Student: Here are the target, a DNA-binding PadR family transcriptional regulator from Sphingobacteriaceae, and a 69-residue minibinder.

Target: MIAISKDLIAASSIPIILSTLIQGESYGYEIIKKIKEVTNERLLYSDGTLYPVLRKLEDKELIISEWRIADNDKRRRYYQITAKGLEYLKAERLSWQFMNELLNTLWTPLSHT

Starting design: SKEEAREIIKRLLLHVLSGMVFLKSLYALPASSPKGVSKEFEDWYIKTRGQMEKNAEILASMLKELDAQ

Backbone model:
Amino acid sequence: MIAISKDLIAASSIPIILSTLIQGESYGYEIIKKIKEVTNERLLYSDGTLYPVLRKLEDKELIISEWRIADNDKRRRYYQITAKGLEYLKAERLSWQFMNELLNTLWTPLSHT
Amino acid sequence: SKEEAREIIKRLLLHVLSGMVFLKSLYALPASSPKGVSKEFEDWYIKTRGQMEKNAEILASMLKELDAQ
């Protein structure tokens, strides 16, 4: 569990949530579950954290959404990444690669331990 | 300050975790061609995933150490 401020979560959540949508459309519960699984439960989103970010992503046109009828006649809102959202992630990929390599250089191969 | 260091480490950890989500999505991407990814890509994926997991563990450890003070 990470105790992190709302502002930091909001700033960091855009690429995280966009990444869950690369494989195809998804809905809120599924997005939360994907993030939980991939991060080995280090990052847990609540509804109160997730949906304001999804709204922000939609306002920025990084995603679009569509209502669909799910099981039990309940409606679900499905989200899809846009071309603009994919371009955003393309730029972020370089940042992740750089940071990962930088951290590894600083303490890897841990041969100094 | 310790509070500033804690916030920086949290930002780094979140950045690493976001990269892990991205990486997993790339690996599971259904290419229109056979699902068999190249051996070069699979080797890169395993190495990069291992690096990100280690970085996340180290950063989480640093947070625990700061919180213990």

How does the binder sit?

Tutor: Its first helix runs along the target, with L14 against target I4, L8, S12 and L43, and H15, S18 and F22 around target W96. From the second helix, Q51 and N55 hydrogen-bond to target N100, while I58, L59 and M62 cover target W107. Every structure here is computed, as is every verdict on whether binding rises, falls or holds.

Student: With that as the reference, what does H15R/V21I/N55Q do?

Tutor: It underperforms in silico. In the reference, H15 hydrogen-bonds to target S95, V21 touches target S19 and V38, and N55 bonds to target N100 and W107. All three grow larger, which might crowd the interface, but the variant has no reliable pose to check.

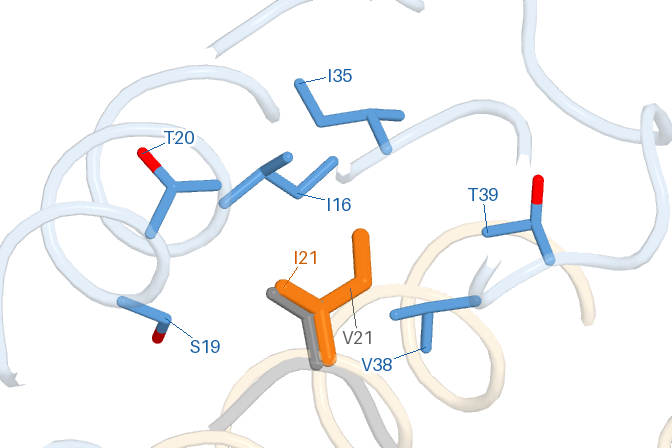
V21I near target S19, T20 and V38, with the old side chain gray, the new one orange and target residues blue. In every panel, a dashed line is a polar contact in that particular model; the text counts only contacts that most of the models share.

Student: And L17F/G19K?

Tutor: This is a poorer predicted binder. L17 rests on target T39 and R42, and G19 grazes target W96. An aromatic ring and a long charged chain may not fit there, though the variant's placement is too uncertain to tell.

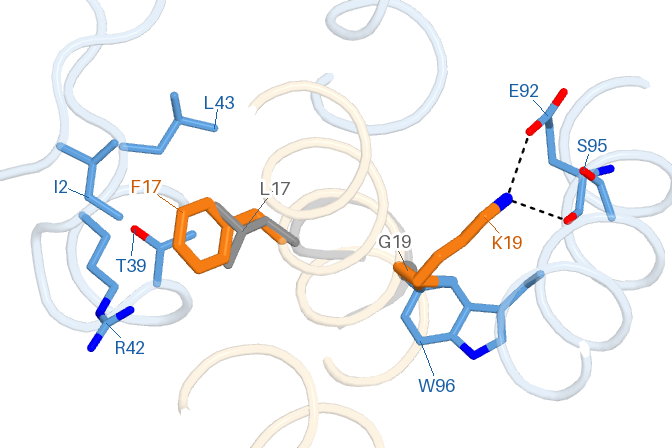
L17F/G19K with target T39, R42 and W96.

Student: What about E7D/L59M/M62K?

Tutor: Affinity is expected to fall. E7 hardly reaches target L8, whereas L59 and M62 both lie against target W107. A charge beside that ring could be costly, but again there is no dependable model of the complex.

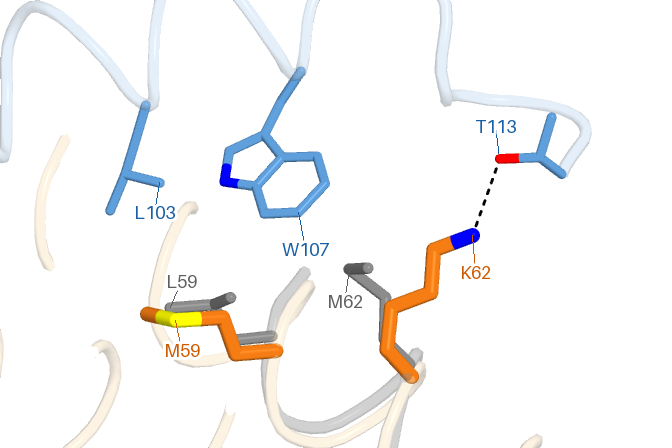
L59M/M62K beside target L103 and W107.

Student: How does F22Y/S25G fare?

Tutor: It outperforms by a wide margin in silico and becomes the reference. Y22 keeps the phenylalanine's contacts with target I22, L89, R93 and W96, but leaves target S19. G25 gives up the serine's hydrogen bond to the S19 backbone, while binder V21 gains target T20. Removing a side chain may let the helix settle differently, though neither mutation is seen alone.

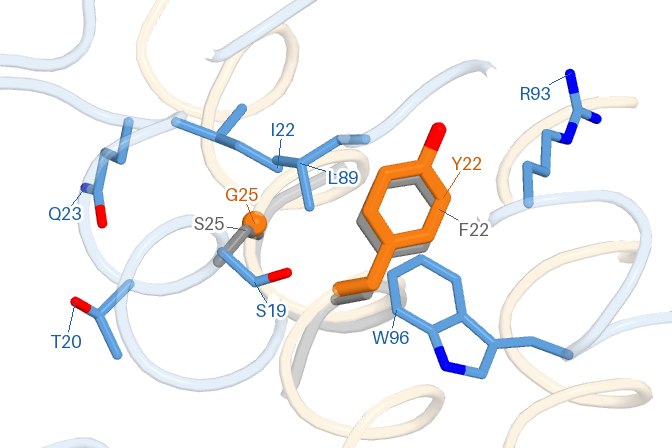
F22Y/S25G among target S19, I22, L89, R93 and W96.

Student: What happens with E7R/A56N?

Tutor: It is predicted to weaken binding sharply. R7 has no lasting contact with the target, while N56 gains packing and a hydrogen bond with target R42, which alanine only brushed. These contacts don't explain the loss.

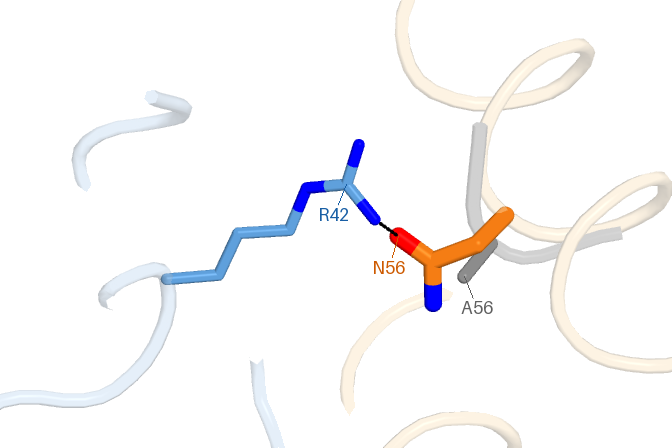
A56N next to target R42.

Student: And N55H/A60E?

Tutor: That pair is expected to enhance affinity, so it carries forward. H55 trades the asparagine's hydrogen bond to target W107 for one to target N104, still bonds to target N100, and packs against N100, L103 and W107. Its ring seems suited to this partly polar, partly greasy patch. E60 forms a salt bridge with target R42, which A60 scarcely reached. Either mutation could be responsible.

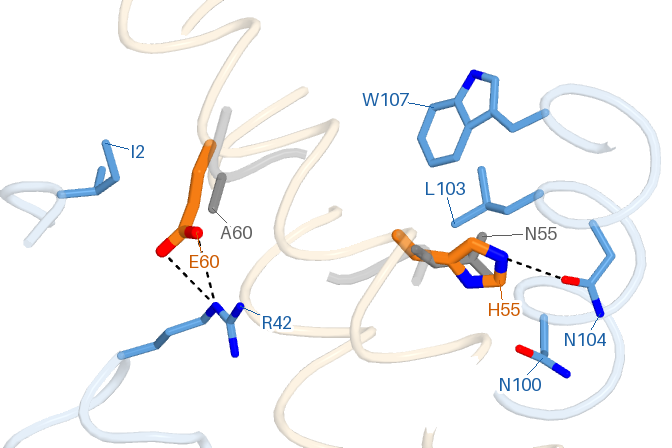
N55H/A60E with target R42, N100, L103, N104 and W107.

Student: What does K10D/S18K/V21T give?

Tutor: A much poorer predicted binder. D10 loses the lysine's hydrogen bond to the backbone of target A3, and T21 shifts from target S19 and T20 to V38. K18 makes a salt bridge with target E92 but abandons the serine's packing and hydrogen bond with target W96. Binder H15 also loses its bond to target S95, so the new charge pair may come at the expense of the central fit.

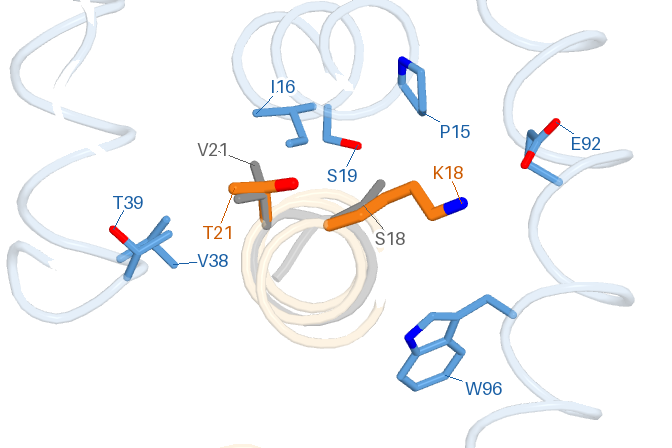
V21T/S18K near target I16, V38, E92 and W96.

Student: How about L17M/H55Y?

Tutor: It underperforms badly in silico. M17 touches target T39, R42 and L43 just as leucine does. Y55 bonds to target N104 but loses target N100, and binder Q51 loses its bonds to both. I suspect the larger ring disrupts this polar network, although the methionine cannot be cleared.

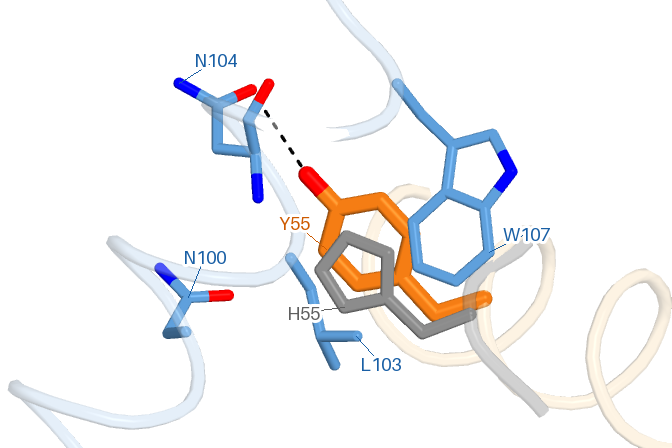
H55Y with target N100, L103, N104 and W107.

Student: What is the verdict on L14Y/L29Y?

Tutor: Expected affinity drops steeply. Y14 keeps the leucine's partners, adds target I9 and I16, and hydrogen-bonds to target S13, Y45 and the I9 backbone. Meanwhile Y29 only skims target I22, where leucine packed, and binder K10 loses its bond to target A3. Despite its extra contacts, tyrosine at 14 may be too bulky to let the helix seat well.

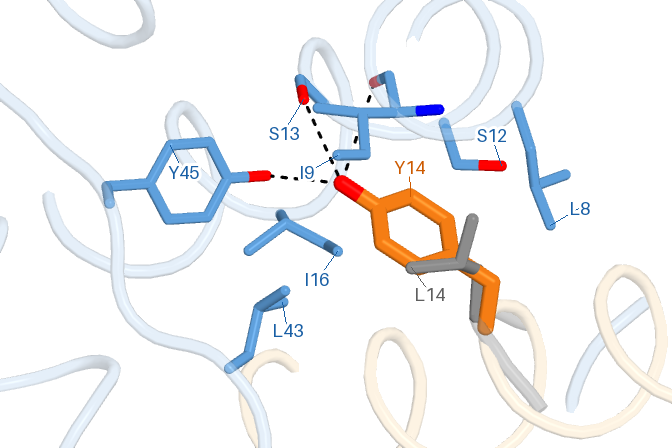
L14Y among target L8, I9, S13, I16, L43 and Y45.

Student: And S18L/Y22L?

Tutor: Binding is predicted to weaken. Both positions let go of target W96: L18 has no hydroxyl to bond with it and touches target P15 and I16, while L22 touches only target S19 and R93. Binder T48 picks up W96, but that apparently cannot replace a hydrogen bond and an aromatic neighbor.

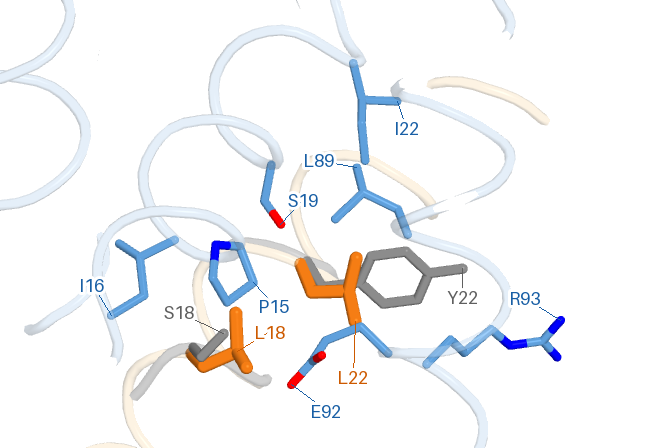
Y22L/S18L near target P15, I16, S19 and R93.

Student: What about L14I/Y22F/G25S?

Tutor: It is a far poorer predicted binder. Positions 22 and 25 regain their starting residues and contacts, and binder V21 loses target T20. I14 keeps the leucine's partners and adds target I9. Undoing the earlier gain could account for the drop, so this says little about isoleucine itself.

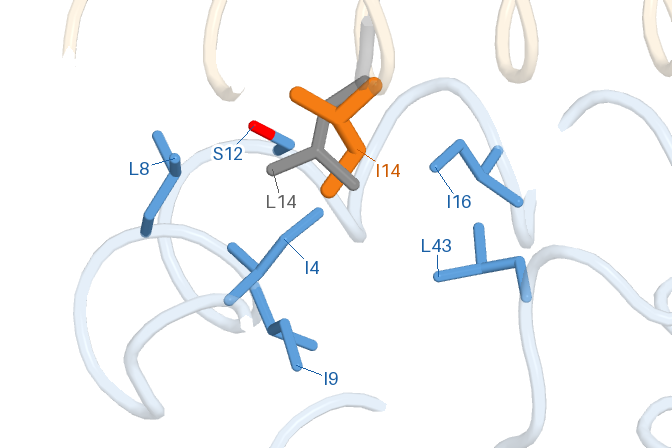
L14I with target I4, L8, I9, S12 and L43.

Student: How does L29K/T48N/H55Q compare?

Tutor: It is expected to reduce affinity considerably. K29 moves from target I22 to Q23, bonding to its backbone, and N48 stays as marginal as the threonine. Q55 keeps much the same partners as histidine, but binder Q51 loses its bond to target N100, and binder V21 again loses target T20. Those losses may matter, though no single cause stands out.

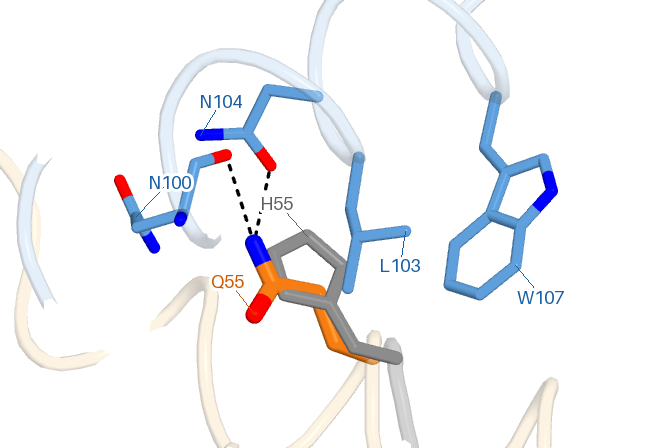
H55Q beside target N100, L103, N104 and W107.

Student: And E60L/L63S?

Tutor: This variant underperforms in silico. L60 cannot form the glutamate's salt bridge with target R42, and both new side chains give up packing on target I2. That fits a useful role for the acid, although the loss of L63 could contribute too.

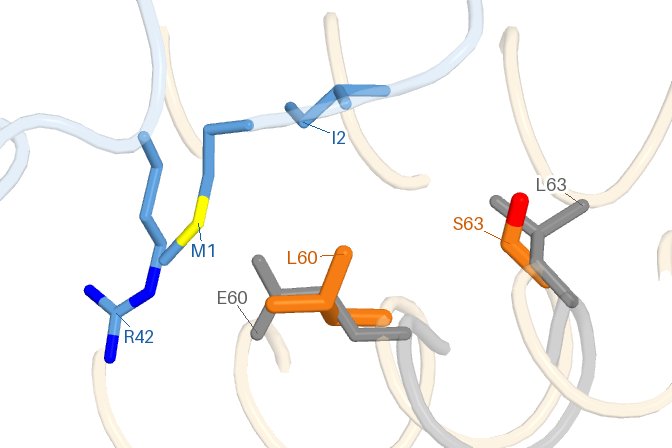
E60L/L63S near target I2 and R42.

Student: What comes of V21Q/R49G?

Tutor: Predicted binding is much weaker. V21 nestles against target S19 and T20, while R49 is only loosely near target V38 and N40. Glutamine may be too long and polar for the valine's place, and glycine may loosen the second helix. Without a trustworthy pose, both are guesses.

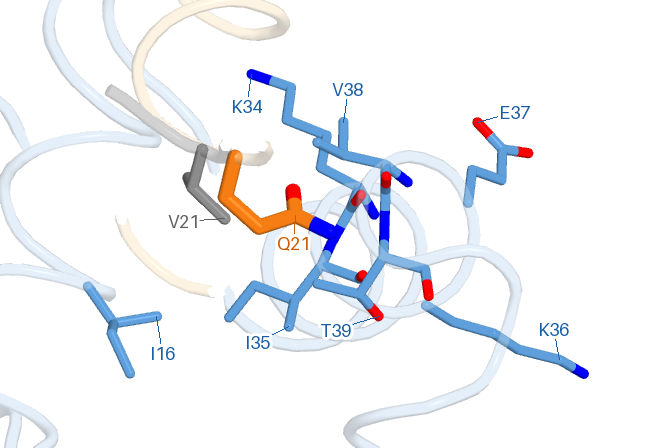
V21Q laid onto the earlier design's pose, near target I35, V38 and T39.

Student: What about K10A/L29Y/P30V?

Tutor: It is a better predicted binder and takes over as the reference. A10 keeps target I4 but drops the hydrogen bond to target A3, so that bond looks dispensable. Y29 extends the leucine's packing from target I22 to Q23, and binder L14 gains target I9. V30 makes no stable contact, but replacing a proline that barely met Q23 may ease the helix. Credit cannot be divided, yet L29Y's presence here points toward L14Y as the trouble in their earlier pairing.

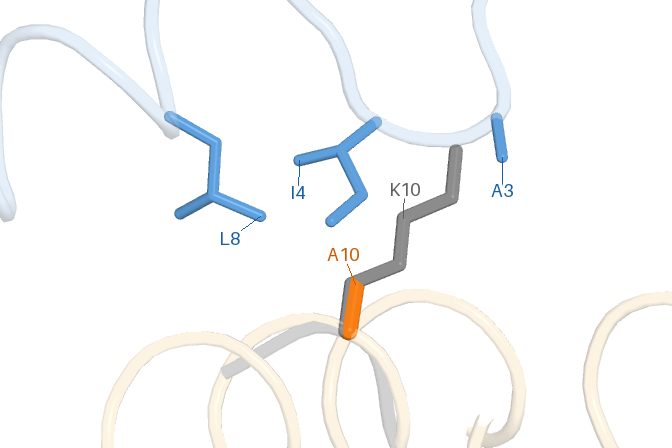
K10A with target A3, I4 and L8.

Student: And A28D/K54R/M62L?

Tutor: Expected affinity is about the same, and the reference stays. D28 touches target Q23 as alanine does, and positions 54 and 62 have no persistent contact before or after. These peripheral sites seem to tolerate the swaps.

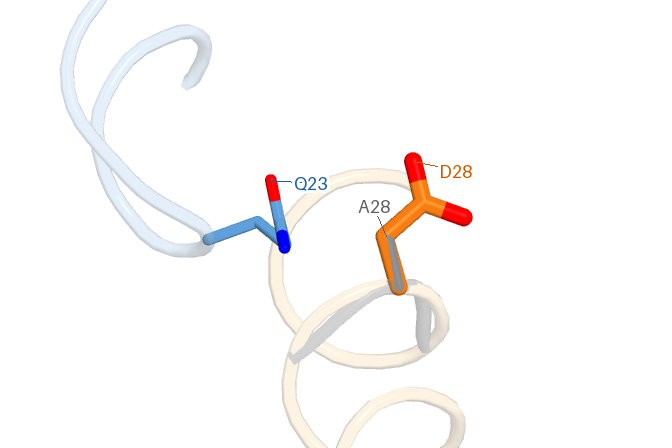
A28D beside target Q23.

Student: What does Q51S/L63I do?

Tutor: It performs on a par with the reference in silico and is not adopted. S51 loses the glutamine's packing on target N104 but keeps hydrogen bonds to target N100 and N104, while I63 gains target I2. Bonding may matter more than length at 51.

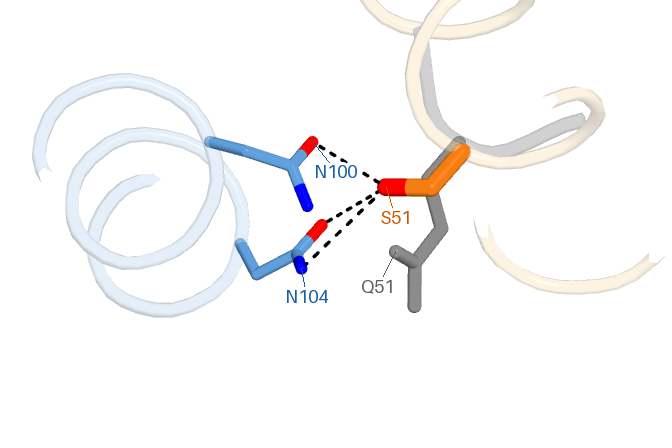
Q51S with target N100 and N104.

Student: So which design is best overall?

Tutor: The one carrying K10A/F22Y/S25G/L29Y/P30V/N55H/A60E, a far better predicted binder than the start, with a confidently modelled interface.

Final design: SKEEAREIIARLLLHVLSGMVYLKGLYAYVASSPKGVSKEFEDWYIKTRGQMEKHAEILESMLKELDAQ

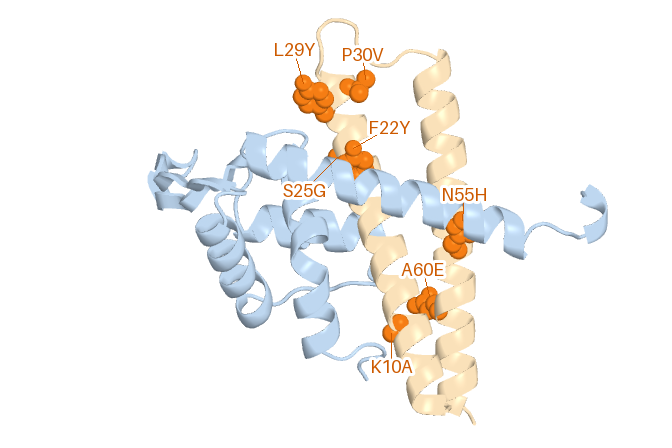
The final complex, with the target pale blue, the binder pale orange and side chains that differ from the start as orange spheres.

Student: What does this target want from a binder?

Tutor: Since the mutations come in groups, these are inferences. On the first helix, the predictions favor leucine at 14 and 17 against the target surface around L8, T39 and L43, and a compact valine at 21. Around target W96 they favor histidine at 15, a small hydrogen-bonding serine at 18, and tyrosine at 22 paired with glycine at 25. Alanine at 10, tyrosine at 29 and valine at 30 do well together.

On the second helix, they favor a polar residue at 51 and histidine at 55 to bond with target N100 and N104, hydrophobic side chains at 58 and 59 against target W107, and glutamate at 60 facing target R42.

They disfavor variants that put bulkier side chains at 14, 17, 18 or 21, remove the ring at 22, or break up the bonds to target N100 and N104. An extra hydrogen bond or salt bridge is no guarantee of better predicted binding, especially if it displaces contacts with target W96.